# Nanobody substitutions against a Hymenobacter DUF5675 protein

The surface covered by this nanobody was a patch of strands, neighboring loops and part of a helix, with exposed hydrophobic side chains lying among polar and charged ones. It belonged to a DUF5675 family protein from Hymenobacter, and the sequence used may be just one domain of that protein. All structures and binding effects here were computed rather than measured, and they could be mistaken.

Target sequence: MKTATLVVTRKWLSKKCTVGQLTLNGILFCYTLEDVVRKSGEAKVHSATAIPAGTYPVILNISNRFKKLMPLVQNVPGFAGVRIHPGNTAADTQGCLLVGLSKMQTNDKIYNSQAAYEQLMAKLVEFDRITLTIQ

Starting nanobody: QVQLQESGGGLVQPGGSLRLSCAASGRVFNINSMSWFRQAPGKEREFVAVAEKAGDATFYADSVQGRFTVSRDDAKNTVYLQMNSLKPEDTAVYYCAILIQLSPTDYRRYWGQGTQVTVSS

Computed backbone of the complex, before any changes:
């Protein structure tokens, strides 16, 4: 059984977004961008709130929005439809996890998101099990 | 333990048809989806078709839409791929896969060993 263990380490948290790093099985793979991390009891801003830290199962299934096979993060409390997908800024995320090959110095944008996404998917389709840890 | 048995591959002329099947046995409880992927030499494995549990929905890669039909027989834990109007670019090893939810936190995809499809005059 081959397991893909994805770990996102949130490194740059701001009022606008959250930038981090993604490892695949312990090897640095790319940067990430999420919405704002909000405290427990703070109002969730729909489509603008990062998911809670934790470990989640991930499956590959069809996205109606993108019309292709994409990662879906399962069992996220208070969230539905959380995906890993291409996008460069917080406006693109709508509560999802974005990936990019590089980041802006100010940590509010990531770059080469489509390329990062395609490279990640090429790996994930060969694994039997996928997990995502956000920390 | 889950085992997948693929059959139906072979050599066929362009424009021809093949029907692949894949029977799952063992612990095949809670099947979430049954799908087909393919891999040509020197290329990455790519999605072909899926039959999802929810709503009995089917989806296809753009390259096979209108030519391939996926179906499943849940009583037999079997997925089929009807491939019509075959082209040389359909030449690949075809893999079946099933996604099983073992627990609320444990989803696993099981793969067949693959069956070769060759489209050549």
């Amino acid at each position: 059984m081959k397991t893909a263990t994805l770990v996102v380490t949130r490194k740059w948290l701001s009022k606008k977004c959250t930038v981090g790093q993604l490892t695949l099985n312990g090897i640095l793979f790319c940067y990430t961008l999420e919405d704002v991390v909000r405290k427990s009891g703070e109002a969730k801003v729909h489509s603008a709130t990062a998911i809670p830290a934790g470990t989640y199962p991930v499956i590959l299934n069809i996205s109606n929005r993108f019309k292709k096979l994409m990662p879906l993060v399962q069992n996220v409390p208070g969230f539905a439809g959380v995906r890993i997908h291409p996008g460069n800024t917080a406006a693109d995320t709508q509560g999802c996890l974005l990936v990019g090959l590089s980041k802006m110095q100010t940590n509010d944008k990531i770059y080469n998101s489509q390329a990062a996404y395609e490279q990640l998917m090429a790996k994930l389709v060969e694994f039997d099990r996928i997990t995502l840890t956000i920390q | 333990q889950v085992q997948l048995q693929e059959s139906g591959g072979g050599l066929v002329q362009p424009g021809g048809s093949l029907r692949l099947s894949c029977a799952a046995s063992g612990r095949v409880f809670n099947i979430n989806s049954m799908s087909w992927f393919r891999q040509a030499p020197g290329k990455e494995r790519e999605f072909v078709a899926v039959a999802e549990k929810a709503g009995d929905a089917t989806f296809y890669a753009d390259s096979v839409q209108g030519r391939f039909t996926v179906s499943r027989d849940d009583a037999k834990n079997t997925v089929y791929l009807q491939m019509n109007s075959l082209k040389p670019e359909d030449t690949a090893v075809y893999y079946c896969a099933i996604l099983i939810q073992l627990s609320p936190t444990d989803y696993r995809r099981y793969w067949g060993q693959g069956t070769q499809v060759t489209v050549s005059s």

Numbering runs sequentially along each chain and follows no antibody scheme. At the start, the binder's framework residues F37 and F47, with V50 and F59 from CDR2, covered a patch formed by target I62, L69 and V125. CDR3 reached from the strand carrying target P57 and I59 to the loops carrying Q74, N75 and D128. Each trial altered the best design so far, called the incumbent, and was compared with it.

## Trial 1: E52->V

The substitution E52->V in CDR2 ranked far worse. The glutamate had only grazed target N61 and I62, yet with valine the complex could not be modelled reliably. So light a contact did not explain the size of the drop, though a short, branched side chain may have been unable to supply some polar interaction. The starting design remained the incumbent.

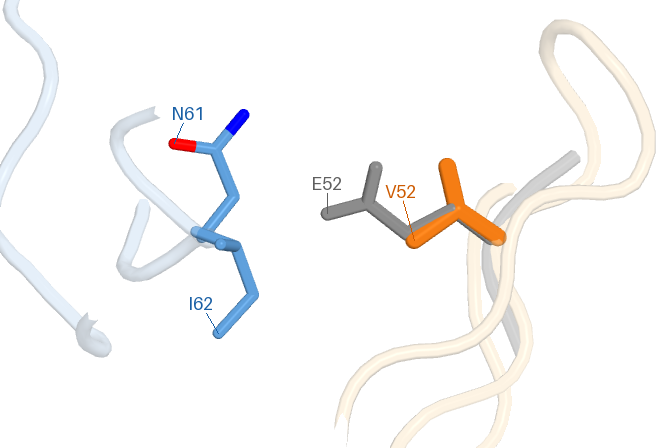
E52->V laid onto the earlier design's pose near target N61 and I62, with the old side chain in gray, the new one in orange and target residues in blue. These views use one predicted model apiece and draw its polar contacts as dashes; a bond that most other predictions lack is treated as absent in the text.

## Trial 2: D106->Q and R109->L

Together, D106->Q and R109->L in CDR3 ranked far worse and were dropped. Binder D106 had formed a salt bridge with target R129, while R109 had rested against target D128 and hydrogen bonded to it, backbone to backbone. No dependable pose emerged for the variant. Both substitutions removed a charge beside an oppositely charged target residue, so either could have been responsible.

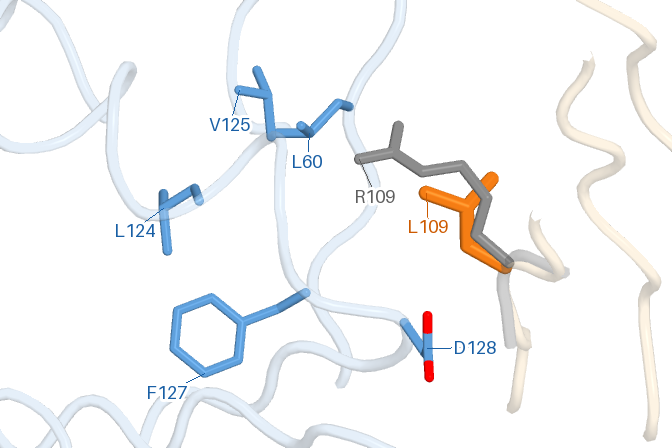
R109->L laid onto the earlier design's pose, with target L60, L124, V125, F127 and D128.

## Trial 3: L99->E

With L99->E in CDR3, the design ranked far worse, and leucine stayed. It had packed against target I59, whereas the glutamate variant had no trustworthy placement. Burying a carboxylate against a hydrocarbon side chain strips away its water without offering a polar partner, a likely cost here.

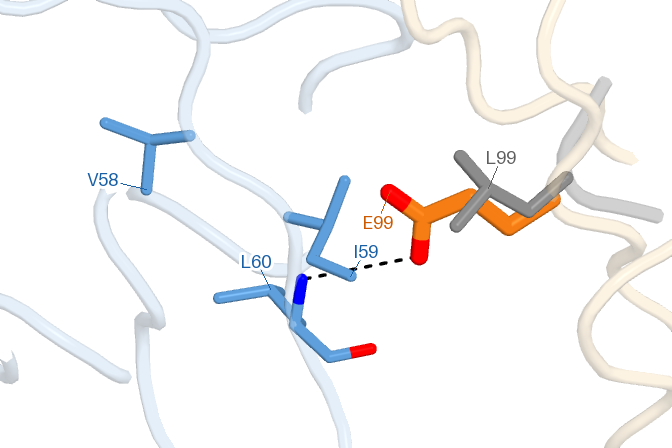
L99->E with target V58, I59 and L60.

## Trial 4: R109->M

R109->M ranked worse and was not kept. The arginine's packing and backbone hydrogen bond with target D128 gave way to an uncertain pose. Methionine has the same backbone groups and a long, flexible side chain, so these features alone were apparently insufficient. Positive charge near the aspartate may have mattered, although no salt bridge had been modelled there.

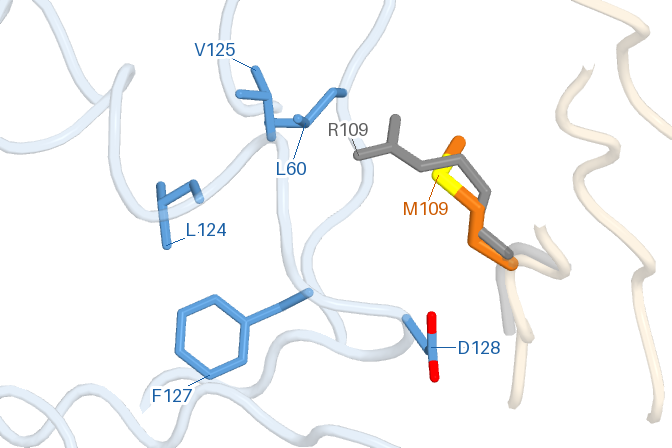
R109->M laid onto the earlier design's pose, with target L60, L124, V125, F127 and D128.

## Trial 5: F59->Y and L99->S

The pair F59->Y and L99->S ranked far worse, leaving the incumbent in place. Binder F59 had lain against target I62, and L99 against target I59, but the variant's position on the target was unresolved. Tyrosine added a hydroxyl to one hydrophobic contact, and serine took most of the side chain away from the other. Their effects could not be separated.

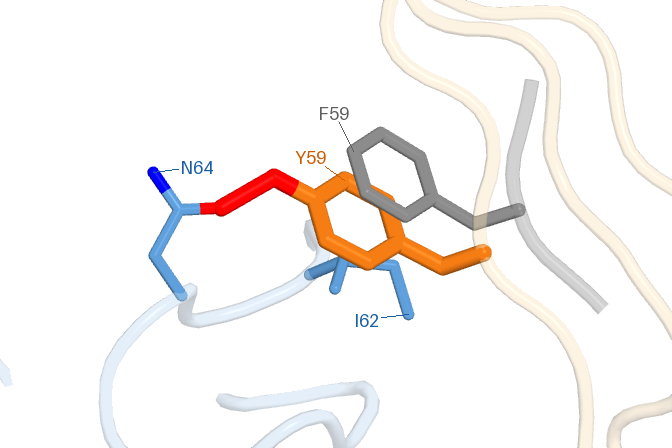
F59->Y with target I62 and N64.

## Trial 6: L99->M

L99->M also ranked far worse and was discarded. Leucine's contact with target I59 could not be compared with a new one, because the methionine variant lacked a credible pose. Since methionine is hydrophobic and similar in size, the result suggested that this site needed leucine's branched shape as well as its nonpolar character.

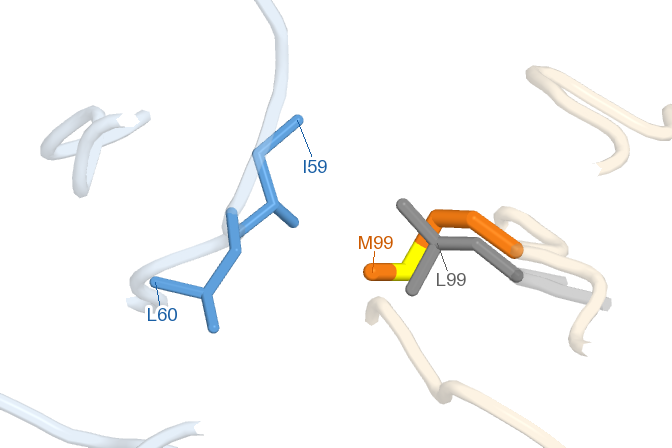
L99->M with target I59 and L60.

## Trial 7: Y107->K

Substituting Y107->K in CDR3 gave a design that ranked far worse, so tyrosine was retained. It had packed against target P57, I59 and Q74 and hydrogen bonded to Q74. With lysine, the binder could not be placed with confidence. A thin, charged chain was probably a poor replacement for a broad ring over this partly hydrophobic surface.

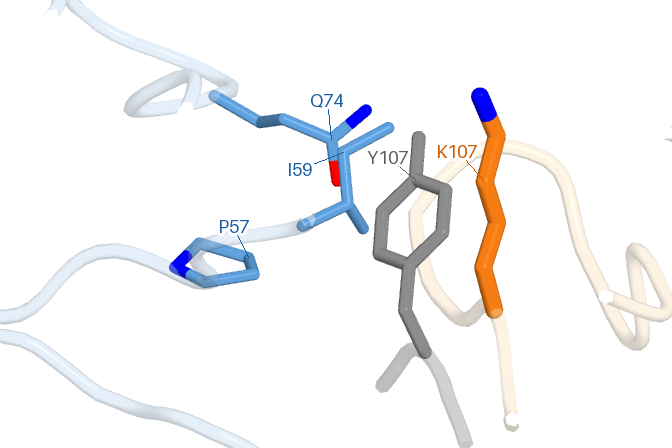
Y107->K with target P57, I59 and Q74.

## Trial 8: Y107->V

Y107->V ranked far worse as well and was set aside. No reliable model showed what became of the tyrosine's contacts with target P57, I59 and Q74. Valine is hydrophobic, but it is short and has no side-chain group for hydrogen bonding. The site therefore seemed to call for reach, a polar tip or both.

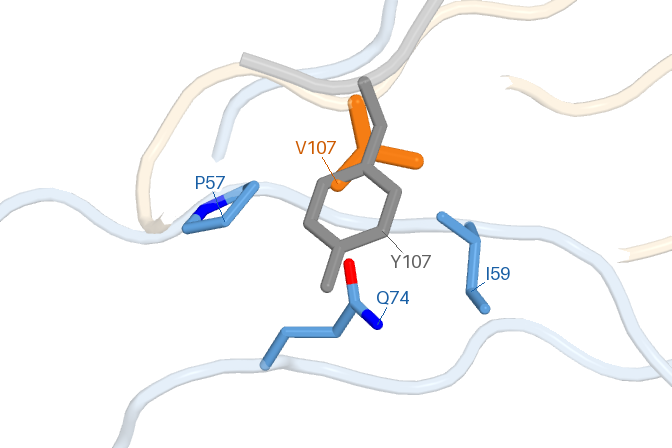
Y107->V with target P57, I59 and Q74.

## Trial 9: R109->H

The R109->H variant ranked worse than the incumbent, which kept its arginine and its contacts with target D128. The histidine version had no well-defined pose. Histidine is polar, but shorter and mostly uncharged at neutral pH. Read alongside the methionine result, this pointed to a preference for length and positive charge together.

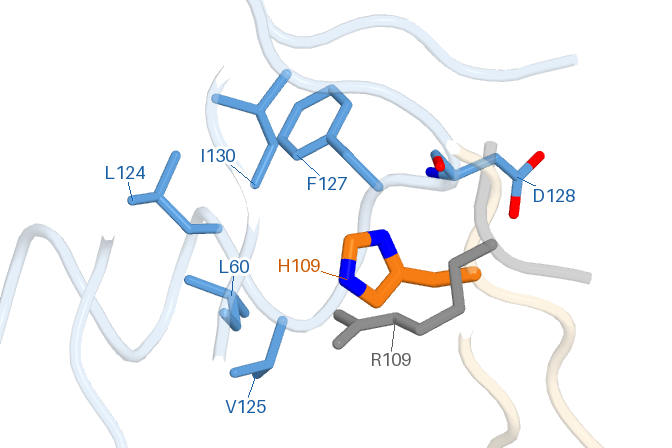
R109->H with target L60, L124, V125, F127, D128 and I130.

## Trial 10: F59->Y and L99->E

Combining F59->Y with L99->E ranked far worse, and neither was adopted. The original residues had packed on target I62 and I59, respectively, while the variant yielded no convincing complex. L99->E had already caused a large drop alone, so this trial showed only that tyrosine did not rescue it.

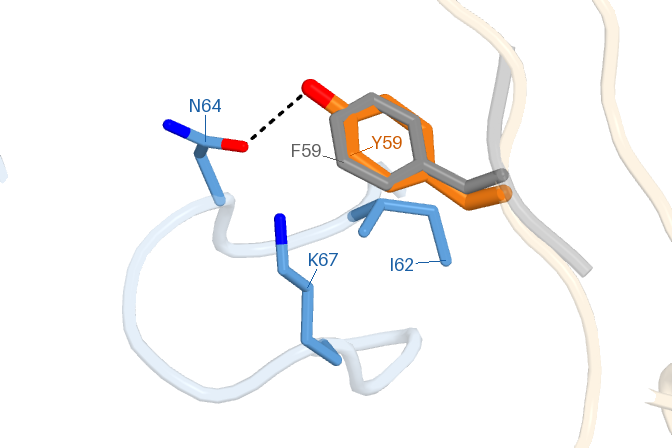
F59->Y with target I62, N64 and K67.

## Trial 11: A57->R

A57->R in CDR2 ranked better and became the incumbent. Alanine had made no consistent contact with the target, whereas arginine packed against target I62 and hydrogen bonded to N64. Its two-part chemistry plausibly explained the gain: the hydrocarbon stem could lie along the isoleucine while the polar end reached the neighboring loop.

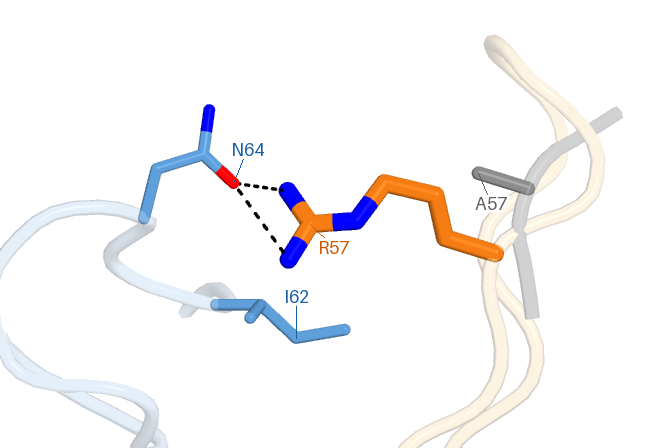
A57->R with target I62 and N64.

## Trial 12: P104->L

P104->L in CDR3 ranked about the same and was not carried forward. Proline and leucine each made a backbone hydrogen bond to target N75. Because that bond used the binder's main chain, it could survive a change of side chain, and the loop apparently did not need proline's rigidity to present it.

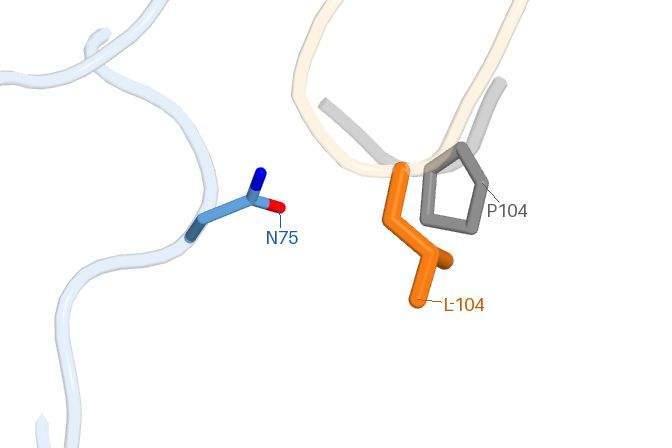
P104->L with target N75.

## Trial 13: R57->N

The design with R57->N ranked far worse, so arginine stayed. In place of its packing on target I62 and hydrogen bond to N64, there was only a doubtful pose. Asparagine can form hydrogen bonds but may have been too short to make both contacts. Length alone could not explain the collapse, however, since the still smaller alanine had supported a pose.

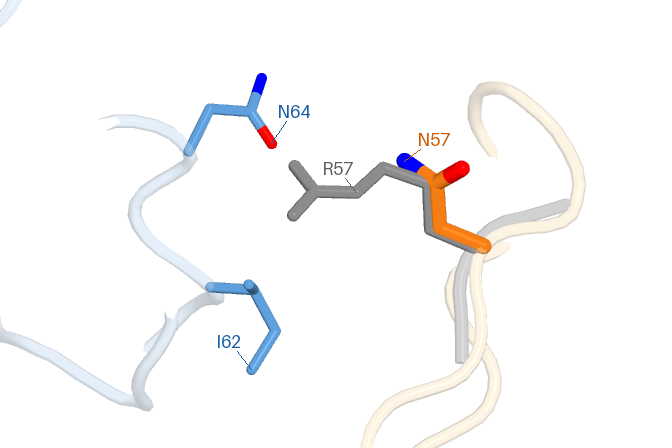
R57->N with target I62 and N64.

## Trial 14: E52->I

E52->I ranked far worse and was rejected. In the incumbent, which now carried R57, the glutamate packed against target I62 and hydrogen bonded to its backbone. The isoleucine variant found no secure placement. Like valine earlier, isoleucine is branched and nonpolar, so the two results suggested a need for a flexible, polar side chain, even beside a hydrophobic target residue.

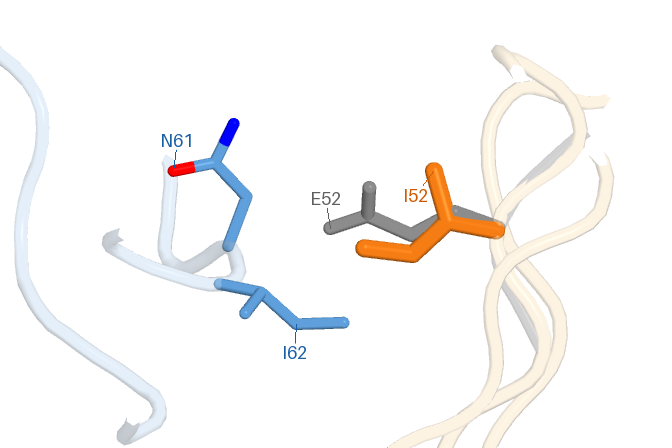
E52->I laid onto the earlier design's pose, with target N61 and I62.

## Trial 15: F59->L

With F59->L, the design ranked far better and took over as the incumbent. Phenylalanine had by now been packing on target I62, K67 and K68. Leucine kept those contacts and added L69. A smaller, branched side chain may have settled among these aliphatic groups, including the lysine stems, more easily than a rigid aromatic ring.

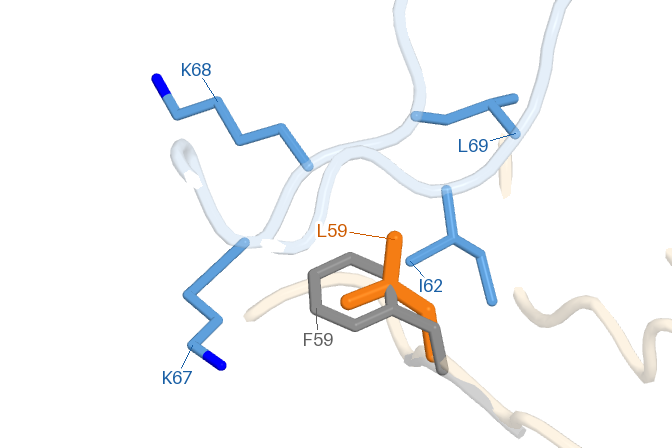
F59->L with target I62, K67, K68 and L69.

## Trial 16: T58->W and R109->I

T58->W in CDR2, paired with R109->I, ranked far worse, and the incumbent stood. Binder T58 had just brushed target I62, and R109 had held its contacts with D128. The new complex was too uncertain to interpret. Losing arginine probably hurt, as it had before, but crowding by the bulky tryptophan could also have contributed.

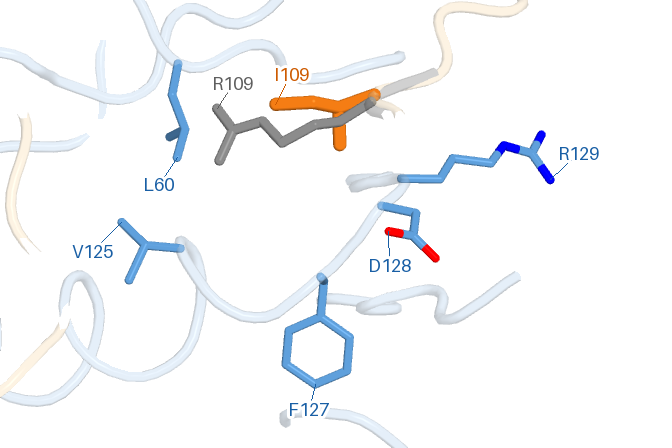
R109->I with target L60, V125, F127, D128 and R129.

## Trial 17: N32->V and P104->K

N32->V in CDR1 and P104->K in CDR3 ranked better together, and both entered the incumbent. Valine, like asparagine, made only glancing contact with target I59, and lysine preserved the backbone hydrogen bond to target N75. Elsewhere, binder R108 no longer sat close to the like charge of target R129. Relief of that repulsion may have helped, but the substituted residues' own contacts did not explain the gain, and neither could be credited alone.

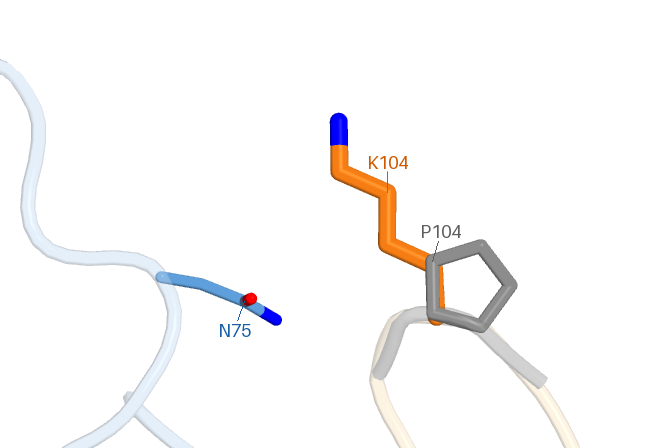
P104->K with target N75.

## Trial 18: V32->E and Y107->M

The combination of V32->E and Y107->M ranked worse and was not kept. Glutamate lost the valine's faint contact with target I59. Methionine still packed on I59 but gave up the tyrosine's contacts with P57 and Q74, including the hydrogen bond. Binder R57 also lost a hydrogen bond that it made to the backbone of target I62 in the incumbent. The reduced coverage at position 107 fitted the earlier results there, though E32 might have shared the blame.

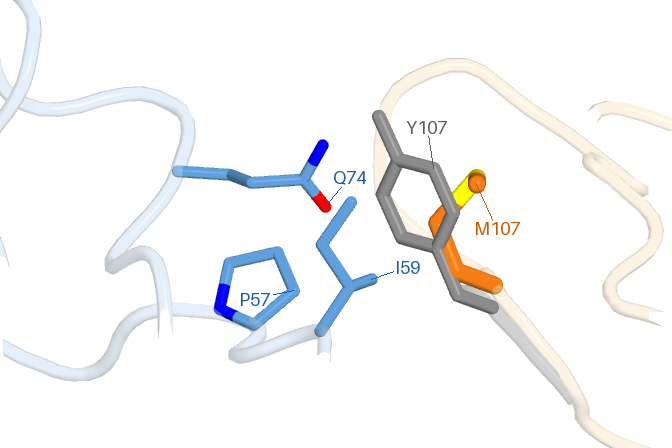
Y107->M with target P57, I59 and Q74.

## The resulting design

The best design came from trial 17 and carried N32->V, A57->R, F59->L and P104->K. It ranked far better than the start, and its interface was predicted with confidence.

Final nanobody: QVQLQESGGGLVQPGGSLRLSCAASGRVFNIVSMSWFRQAPGKEREFVAVAEKAGDRTLYADSVQGRFTVSRDDAKNTVYLQMNSLKPEDTAVYYCAILIQLSKTDYRRYWGQGTQVTVSS

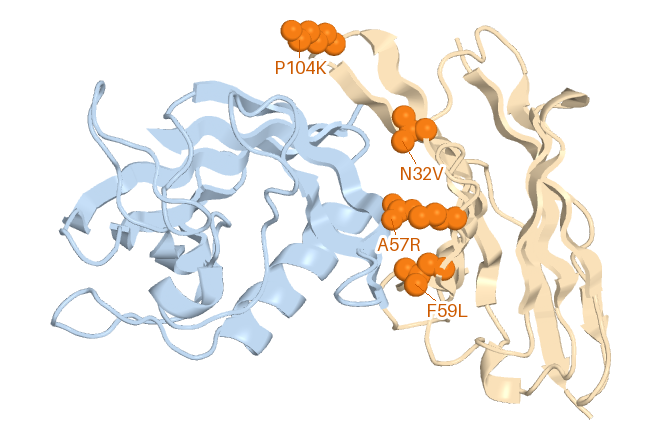
The whole final complex, with the target in pale blue, the binder in pale orange and the side chains that differ from the start as orange spheres.

## What the predictions favored against this target

Around target I62, the predictions favored close aliphatic packing combined with hydrogen bonds. Binder V50, E52, R57 and L59 all met this residue, with E52 and R57 bonding to its backbone. Position 57 did best with long, polar arginine, which also reached target N64. Position 59 did better with leucine than phenylalanine, while tyrosine was never tested alone. Framework F47 and F37 covered target L69 and V125 and were not varied.

Around target I59, the preferred residues were leucine at binder position 99 and tyrosine at 107, whose ring and polar tip suited the surface extending to target P57 and Q74. At the target's D128 loop, arginine was favored at binder position 109, where it also hydrogen bonded to the backbone of V125 in the final model. Binder W111 bonded to D128 and D106 paired with target R129, though neither contribution was isolated. Position 104 appeared more permissive, keeping its backbone bond to target N75 as proline, leucine or lysine.

The predictions argued against branched hydrophobic residues at binder position 52, asparagine at 57, glutamate or even methionine at 99, lysine or valine at 107, and giving up arginine at 109. They favored keeping those positions intact while extending the fit of CDR2 around target I62.